# Substitutions in a minibinder against a DUF721 protein

The target, a bacterial DUF721 domain-containing protein: MIPAQQCADFALSELLKQQPLSEGKVQFAWVTSVGSAIARATSVSLRSDGTLLVRAVDEHWRLETIRCEPTIRKRLRQLLGTTVVKVIDVTR

The starting 88-residue binder: MSELLKQVIEIAEEVGKAYENGEKIEDKLAELVEILNKEFGTKEVKEKIKEYKKIYIKSFKKPKFTRNDILFLVLGIVYQVIKDLENQ

Co-folded model of the target and the binder:
Amino acid sequence: MIPAQQCADFALSELLKQQPLSEGKVQFAWVTSVGSAIARATSVSLRSDGTLLVRAVDEHWRLETIRCEPTIRKRLRQLLGTTVVKVIDVTR
Amino acid sequence: MSELLKQVIEIAEEVGKAYENGEKIEDKLAELVEILNKEFGTKEVKEKIKEYKKIYIKSFKKPKFTRNDILFLVLGIVYQVIKDLENQ
């Protein structure tokens, strides 16, 4: 499935620029960046040092998330900006 | 589709504001469900919302949501519901 990034969501982009960083914004960015399958199998939190901690339910989903990391990082930069997430740390 | 997303964002902002003010949000959420049911010719929006709510809520670590959290919860859940329905 081609990601929603093919459709220009100008209203969404403007909202994201105007809204401050929050736990809700991080969860939104994660689910949108990885899609529902990985989102169901992971949980995330953002540390103040810029580390996005990702916990996968098992080794299969940990490896799948890591395999997708370049794409996920690109999408997270688009949704949150380049200075918010500095490290993505995927664990079990 | 762009107009639908604008309408969803506006309602999500209203829900967040109502939540922050301690106001009832159920009518606004029901309105959103009806808008989506009508737009996509379905009756399944409420059930799909329940499915996506589970995904978003599992990662929250704090006991209370802020206005901004509610905005992004509503928006995130509905955005995924819309994506599902567009693929049908």

The binder's helix 4 lies against target L12, L15, L16 and F28, while helix 3 covers target Q27, V31, S36, A39 and R40. Residues not marked as the target's belong to the binder.

All structures and changes in binding here are predicted, not measured. Each candidate modifies the running best and replaces it only if it ranks higher.

## S59L

S59, in helix 3, hydrogen-bonds to target Q27 and the backbone of target V44. How is leucine expected to affect binding?

Prediction: Likely much impaired. Leucine only grazes the target, both bonds disappear and the binder shifts, suggesting a poor fit for a bulky side chain.

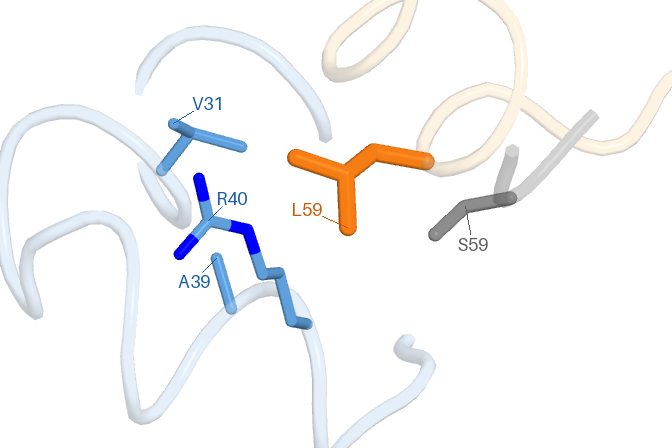
S59L near target V31, A39 and R40 (blue), with the old side chain gray, the new one orange and the old binder overlaid on the new pose. These views use one predicted model apiece and draw its polar contacts as dashes; the discussion ignores those that don't recur across predictions.

## N68R

N68, in helix 4, hydrogen-bonds to target Q19 and S22. Is arginine beneficial, detrimental or neutral?

Prediction: Detrimental. Arginine rests against target P20 and makes neither bond, probably overreaching partners that suit a short amide.

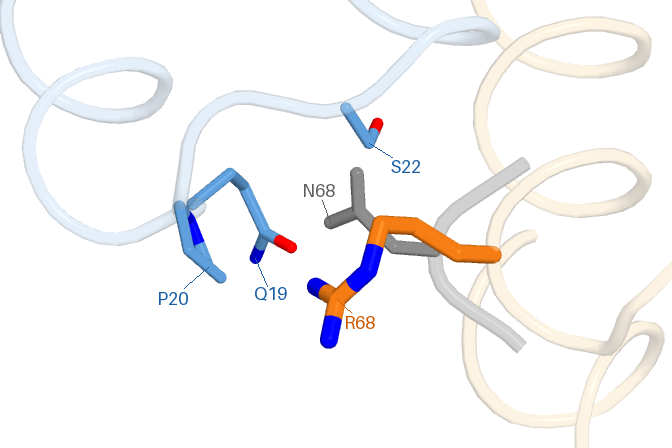
N68R with target Q19, P20 and S22.

## Y52F

Y52, in helix 3, lies against target S36. Where does phenylalanine land relative to the running best?

Prediction: Far below it. The ring still meets target S36, but I9, Y56 and K58 lose contacts. The local contacts don't explain why removing the hydroxyl costs so much.

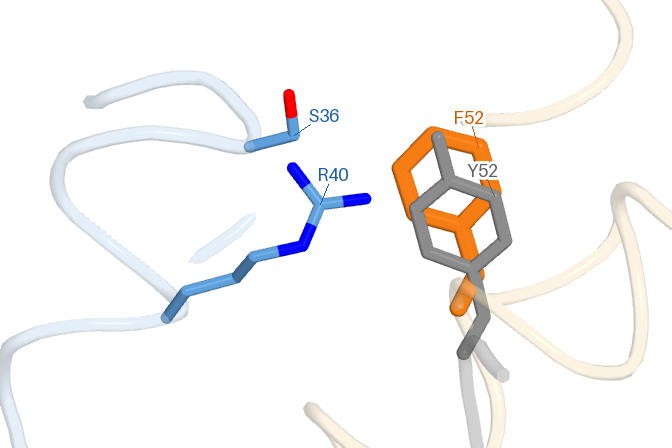
Y52F with target S36 and R40.

## K83R

K83, in helix 4, has no lasting contact with the target. How should arginine affect binding?

Prediction: Likely improved, and K83R is carried forward. Arginine hydrogen-bonds to the backbone of target T32. The charge is unchanged, so its longer reach and additional donor groups may be what help.

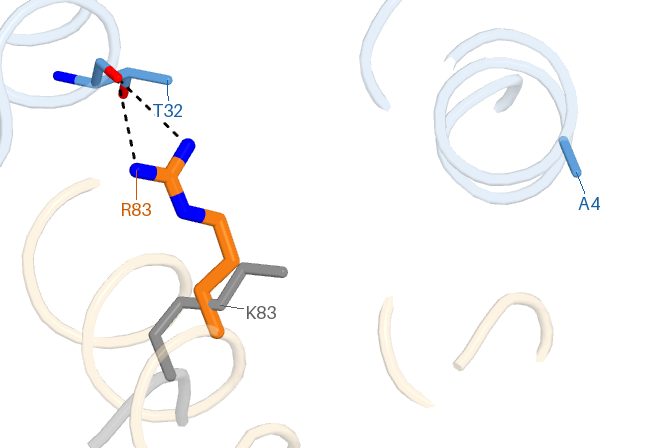
K83R with target A4 and T32.

## K6A and Y79W

K6, in helix 1, brushes target A11, while Y79, in helix 4, sits against target L12 and F28. Is this pair beneficial, detrimental or neutral?

Prediction: Strongly detrimental. Alanine loses touch, and tryptophan meets target A8, D9 and L12 but leaves target F28. The larger ring may fit poorly, though neither substitution is tested alone.

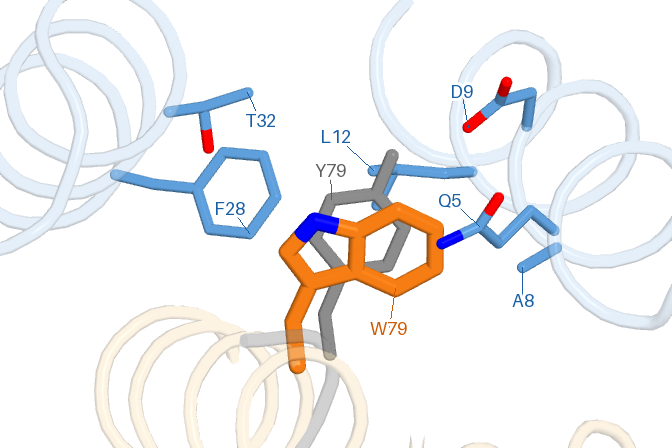
Y79W with target D9, L12 and F28 among its neighbors.

## L71Y

L71, in helix 4, touches target Q19 in the running best. Where does tyrosine land?

Prediction: Below the running best. Tyrosine keeps that contact, but I9 loses target A11 and E13 loses target L15. Its bulk may nudge helix 1 away.

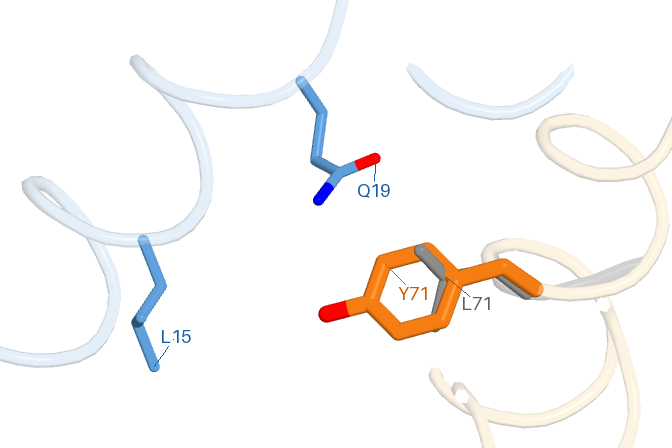
L71Y with target L15 and Q19.

## N68F

N68 still hydrogen-bonds to target Q19 and S22. What is phenylalanine's expected effect on binding?

Prediction: Likely impaired. The ring lies against target Q19 and P20, and R83 loses its bond to target T32. Nonpolar contact seems a poor replacement for the amide's bonds.

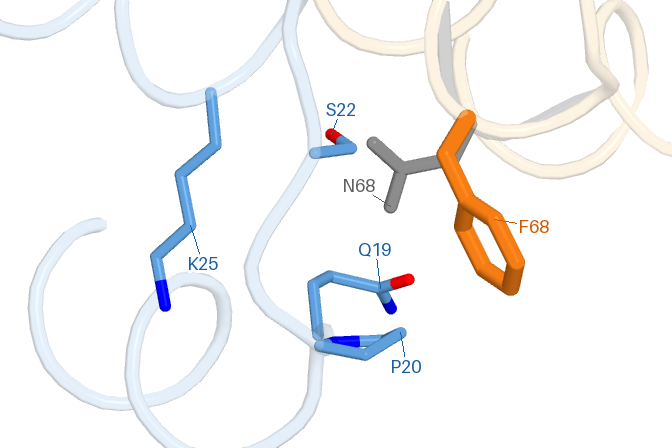
N68F with target Q19, P20, S22 and K25.

## Q80E

Q80, in helix 4, touches target V31 and hydrogen-bonds to target T32. Does glutamate help, hurt or make no difference?

Prediction: Strongly detrimental. Glutamate still touches target V31 but loses the bond. It cannot donate a hydrogen bond as an amide can, and partly burying its charge is probably costly.

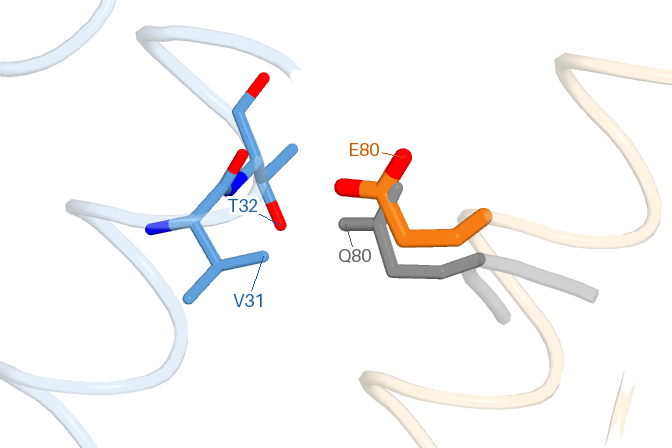
Q80E with target V31 and T32.

## L5M

L5, in helix 1, rests against target D9. Where does methionine rank against the running best?

Prediction: On par, so leucine stays. Methionine makes the same contact, suggesting either hydrophobic side chain serves.

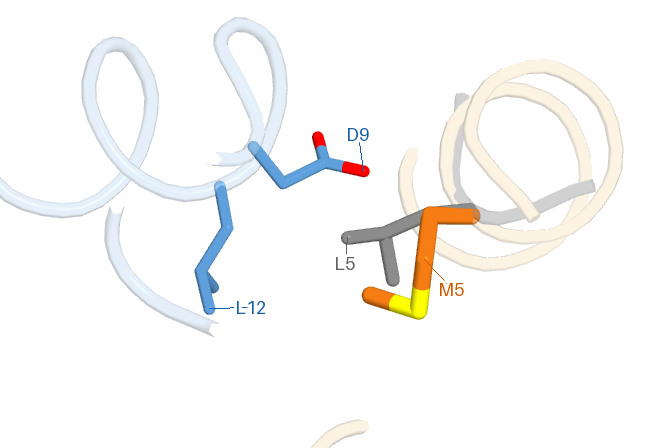
L5M with target D9 and L12.

## Q80N

Asparagine shortens Q80, which contacts target V31 and T32, by one carbon. How is binding expected to respond?

Prediction: Likely improved, and Q80N is kept. Asparagine releases target V31 but retains the bond to target T32. Y52 now reaches target V31, Y79 meets target T32, and E51 hydrogen-bonds to target S36. A shorter neutral amide may let the helices settle closer to the target.

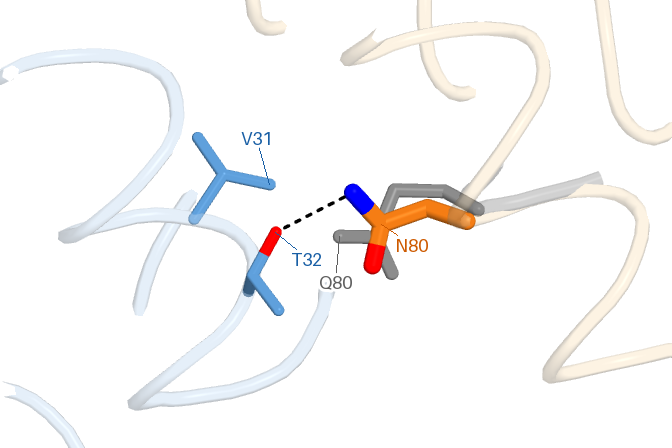
Q80N with target V31 and T32.

## F65P

F65 sits in a loop without a stable target partner. Is proline beneficial, detrimental or neutral?

Prediction: Neutral, and it is not adopted. Proline also stays clear of the target. N68 gains target P20 while S59 and F60 lose target Q27, with little apparent net effect.

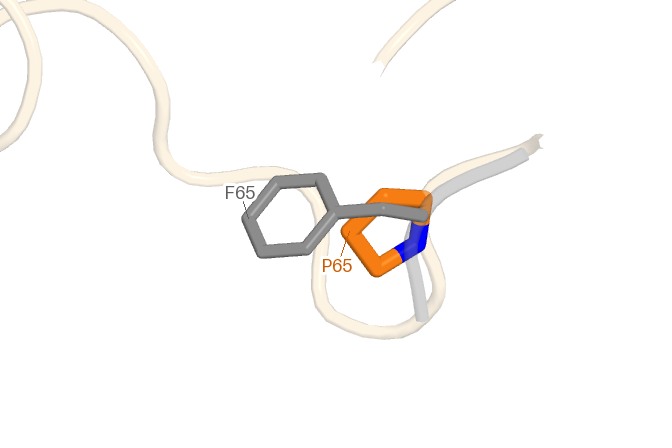
F65P, with no target residue close enough to draw.

## Y56F and S59A

In helix 3, Y56 contacts target Q27, F28 and V31, and S59 hydrogen-bonds to target Q27. Where does removing both hydroxyls leave this candidate?

Prediction: Above the running best, so both substitutions are kept. F56 retains target F28 and V31, A59 touches target Q27, and I55 regains target V31. Better nonpolar packing may outweigh the hydrogen bonds lost at positions 58, 59 and 69, but neither substitution can be credited alone.

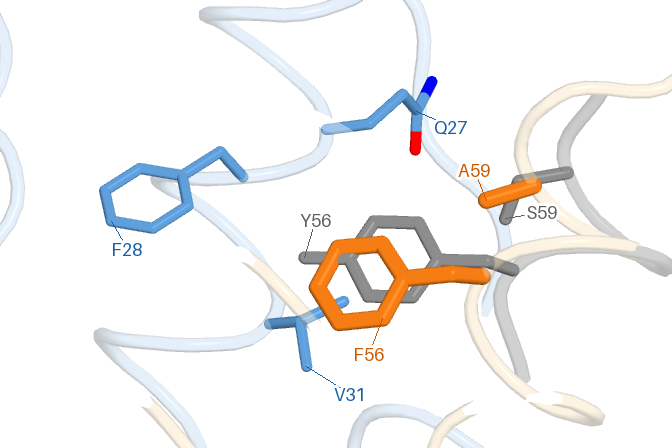
Y56F and S59A with target Q27, F28 and V31.

## I55S

I55, in helix 3, nestles among target V31, S36, A39 and R40. What should serine do to binding?

Prediction: Likely impair it. Serine hydrogen-bonds to the backbone of target S36 but gives up the packing, and E51 loses its salt bridge to target R40. Filling this space appears to matter more than adding a bond.

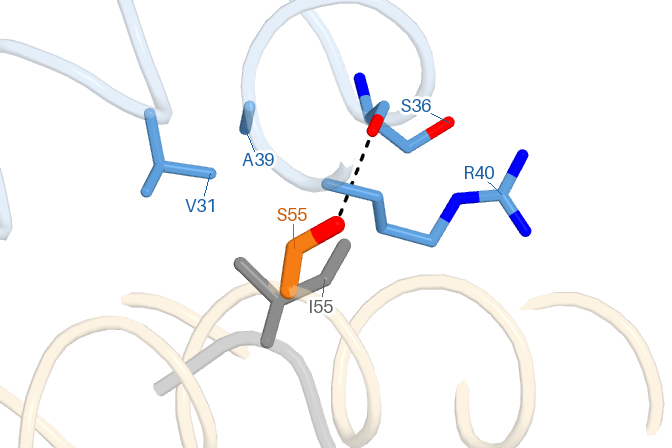
I55S with target V31, S36, A39 and R40.

## I70M

I70, in helix 4, does not engage the target. Is methionine beneficial, detrimental or neutral?

Prediction: Neutral, so isoleucine remains. Methionine finds no partner either, as expected away from the interface.

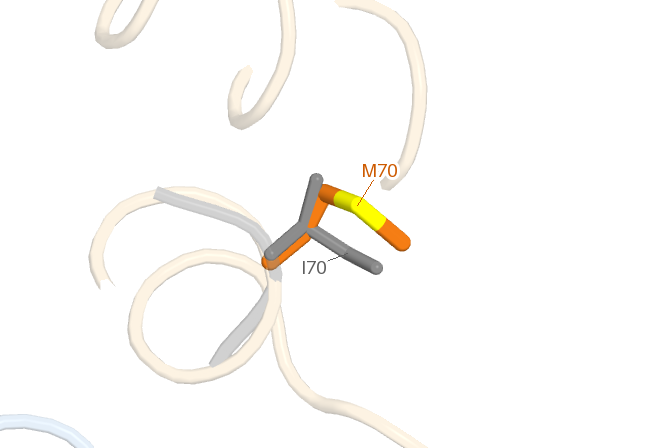
I70M, with no target residue near enough to show.

## I35V and P63I

Neither I35 in helix 2 nor P63 in a loop holds a target contact. Where does this pair land?

Prediction: Level with the running best, and neither is retained. The new side chains also lack lasting contacts, which probably explains the tie.

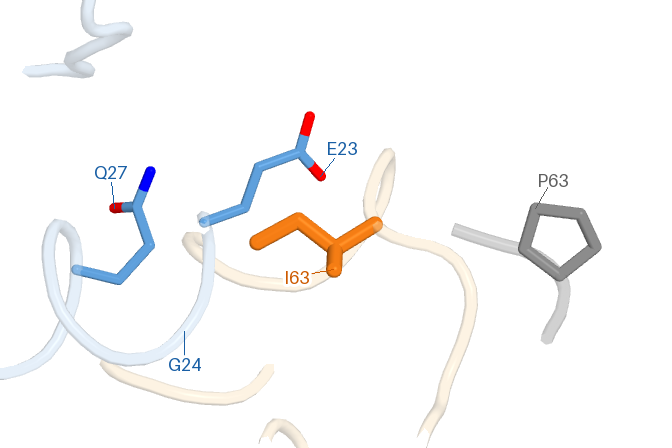
P63I with target E23, G24 and Q27, the old binder overlaid on the new pose.

## N87E

N87, at the end of helix 4, skims target Q5. What binding outcome is expected with glutamate?

Prediction: Likely comparable, so asparagine stays. The faint contact disappears and seems dispensable.

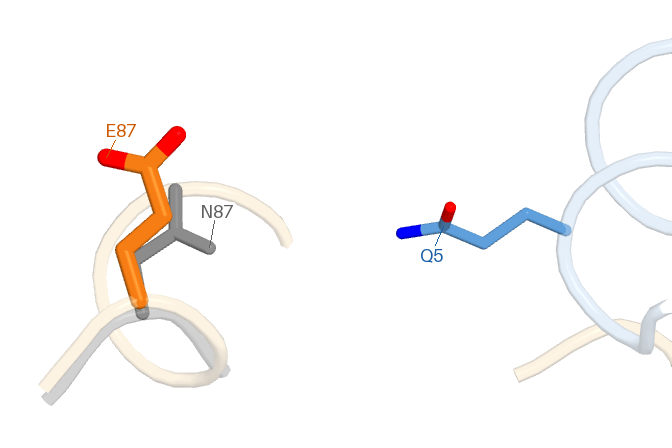
N87E with target Q5.

## L71A and Y79L

L71 touches target Q19, while Y79 spans target L12, F28 and T32. Is shrinking both beneficial, detrimental or neutral?

Prediction: Strongly detrimental. A71 no longer reaches the target, L79 loses target T32, and helix 1 sheds contacts. Reduced packing is a plausible cause, though each substitution's share is unknown.

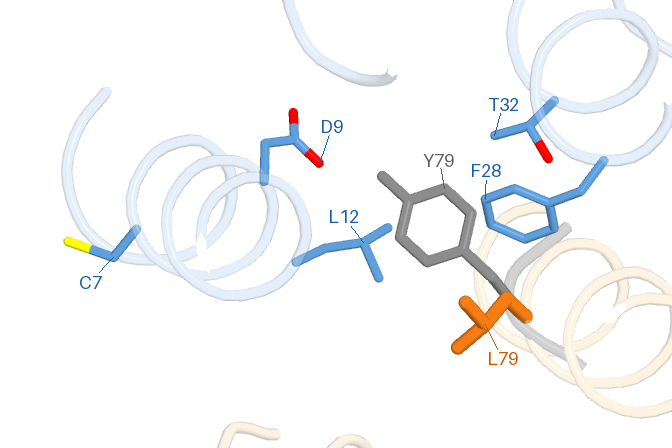
Y79L with target L12, F28 and T32 among its neighbors.

## L71T

Here only L71, lying against target Q19, changes. Where does threonine land relative to the running best?

Prediction: Below it. Threonine loses the contact, although R83 and N87 pick up target Q6. Since tyrosine also fares worse, leucine's intermediate size and nonpolar character seem to suit this spot.

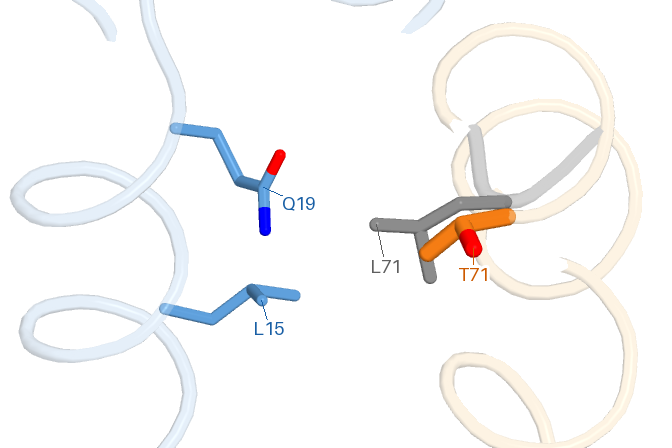
L71T with target L15 and Q19.

## The overall best

The best design carries Y56F, S59A, Q80N and K83R. Its predicted binding is far better than the starting design's, and its interface is modelled with confidence.

Its sequence: MSELLKQVIEIAEEVGKAYENGEKIEDKLAELVEILNKEFGTKEVKEKIKEYKKIFIKAFKKPKFTRNDILFLVLGIVYNVIRDLENQ

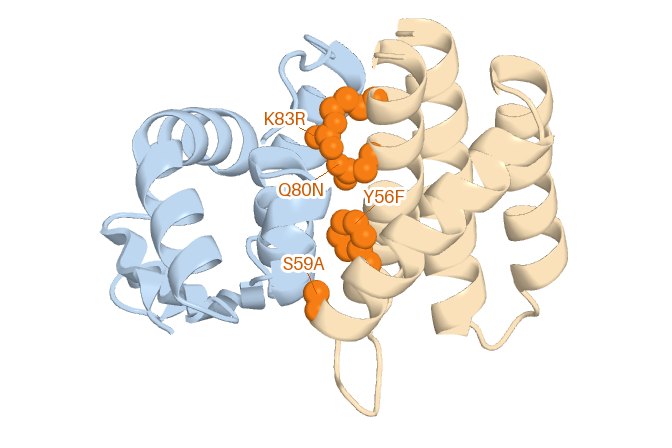
The final complex, with the target pale blue, the binder pale orange and the substituted side chains as orange spheres.

## What this target wants

The predictions favor a hydrophobic core: F56, F72, L75 and Y79 around target F28, and Y52, I55 and F56 against target V31. The roles of F72 and L75 rest on modelled contacts alone, as neither is varied. Position 52 prefers tyrosine to phenylalanine, 55 and 71 suit medium-sized aliphatic side chains, and 59 suits a small one, with alanine favored alongside F56.

Around that core, they favor polar groups with the right reach: asparagine at 68 for target Q19 and S22, and asparagine at 80 and arginine at 83 for target T32. In the final model, E51 and K62 add salt bridges to target R40 and E23, respectively.

They disfavor bulk at 59, large replacements for the amide at 68, a negative charge at 80, and small polar residues at 55 or 71. Replacing Y79 looks risky, though it is only tried in pairs. The substitutions tried at 5, 35, 63, 65, 70 and 87 make little predicted difference.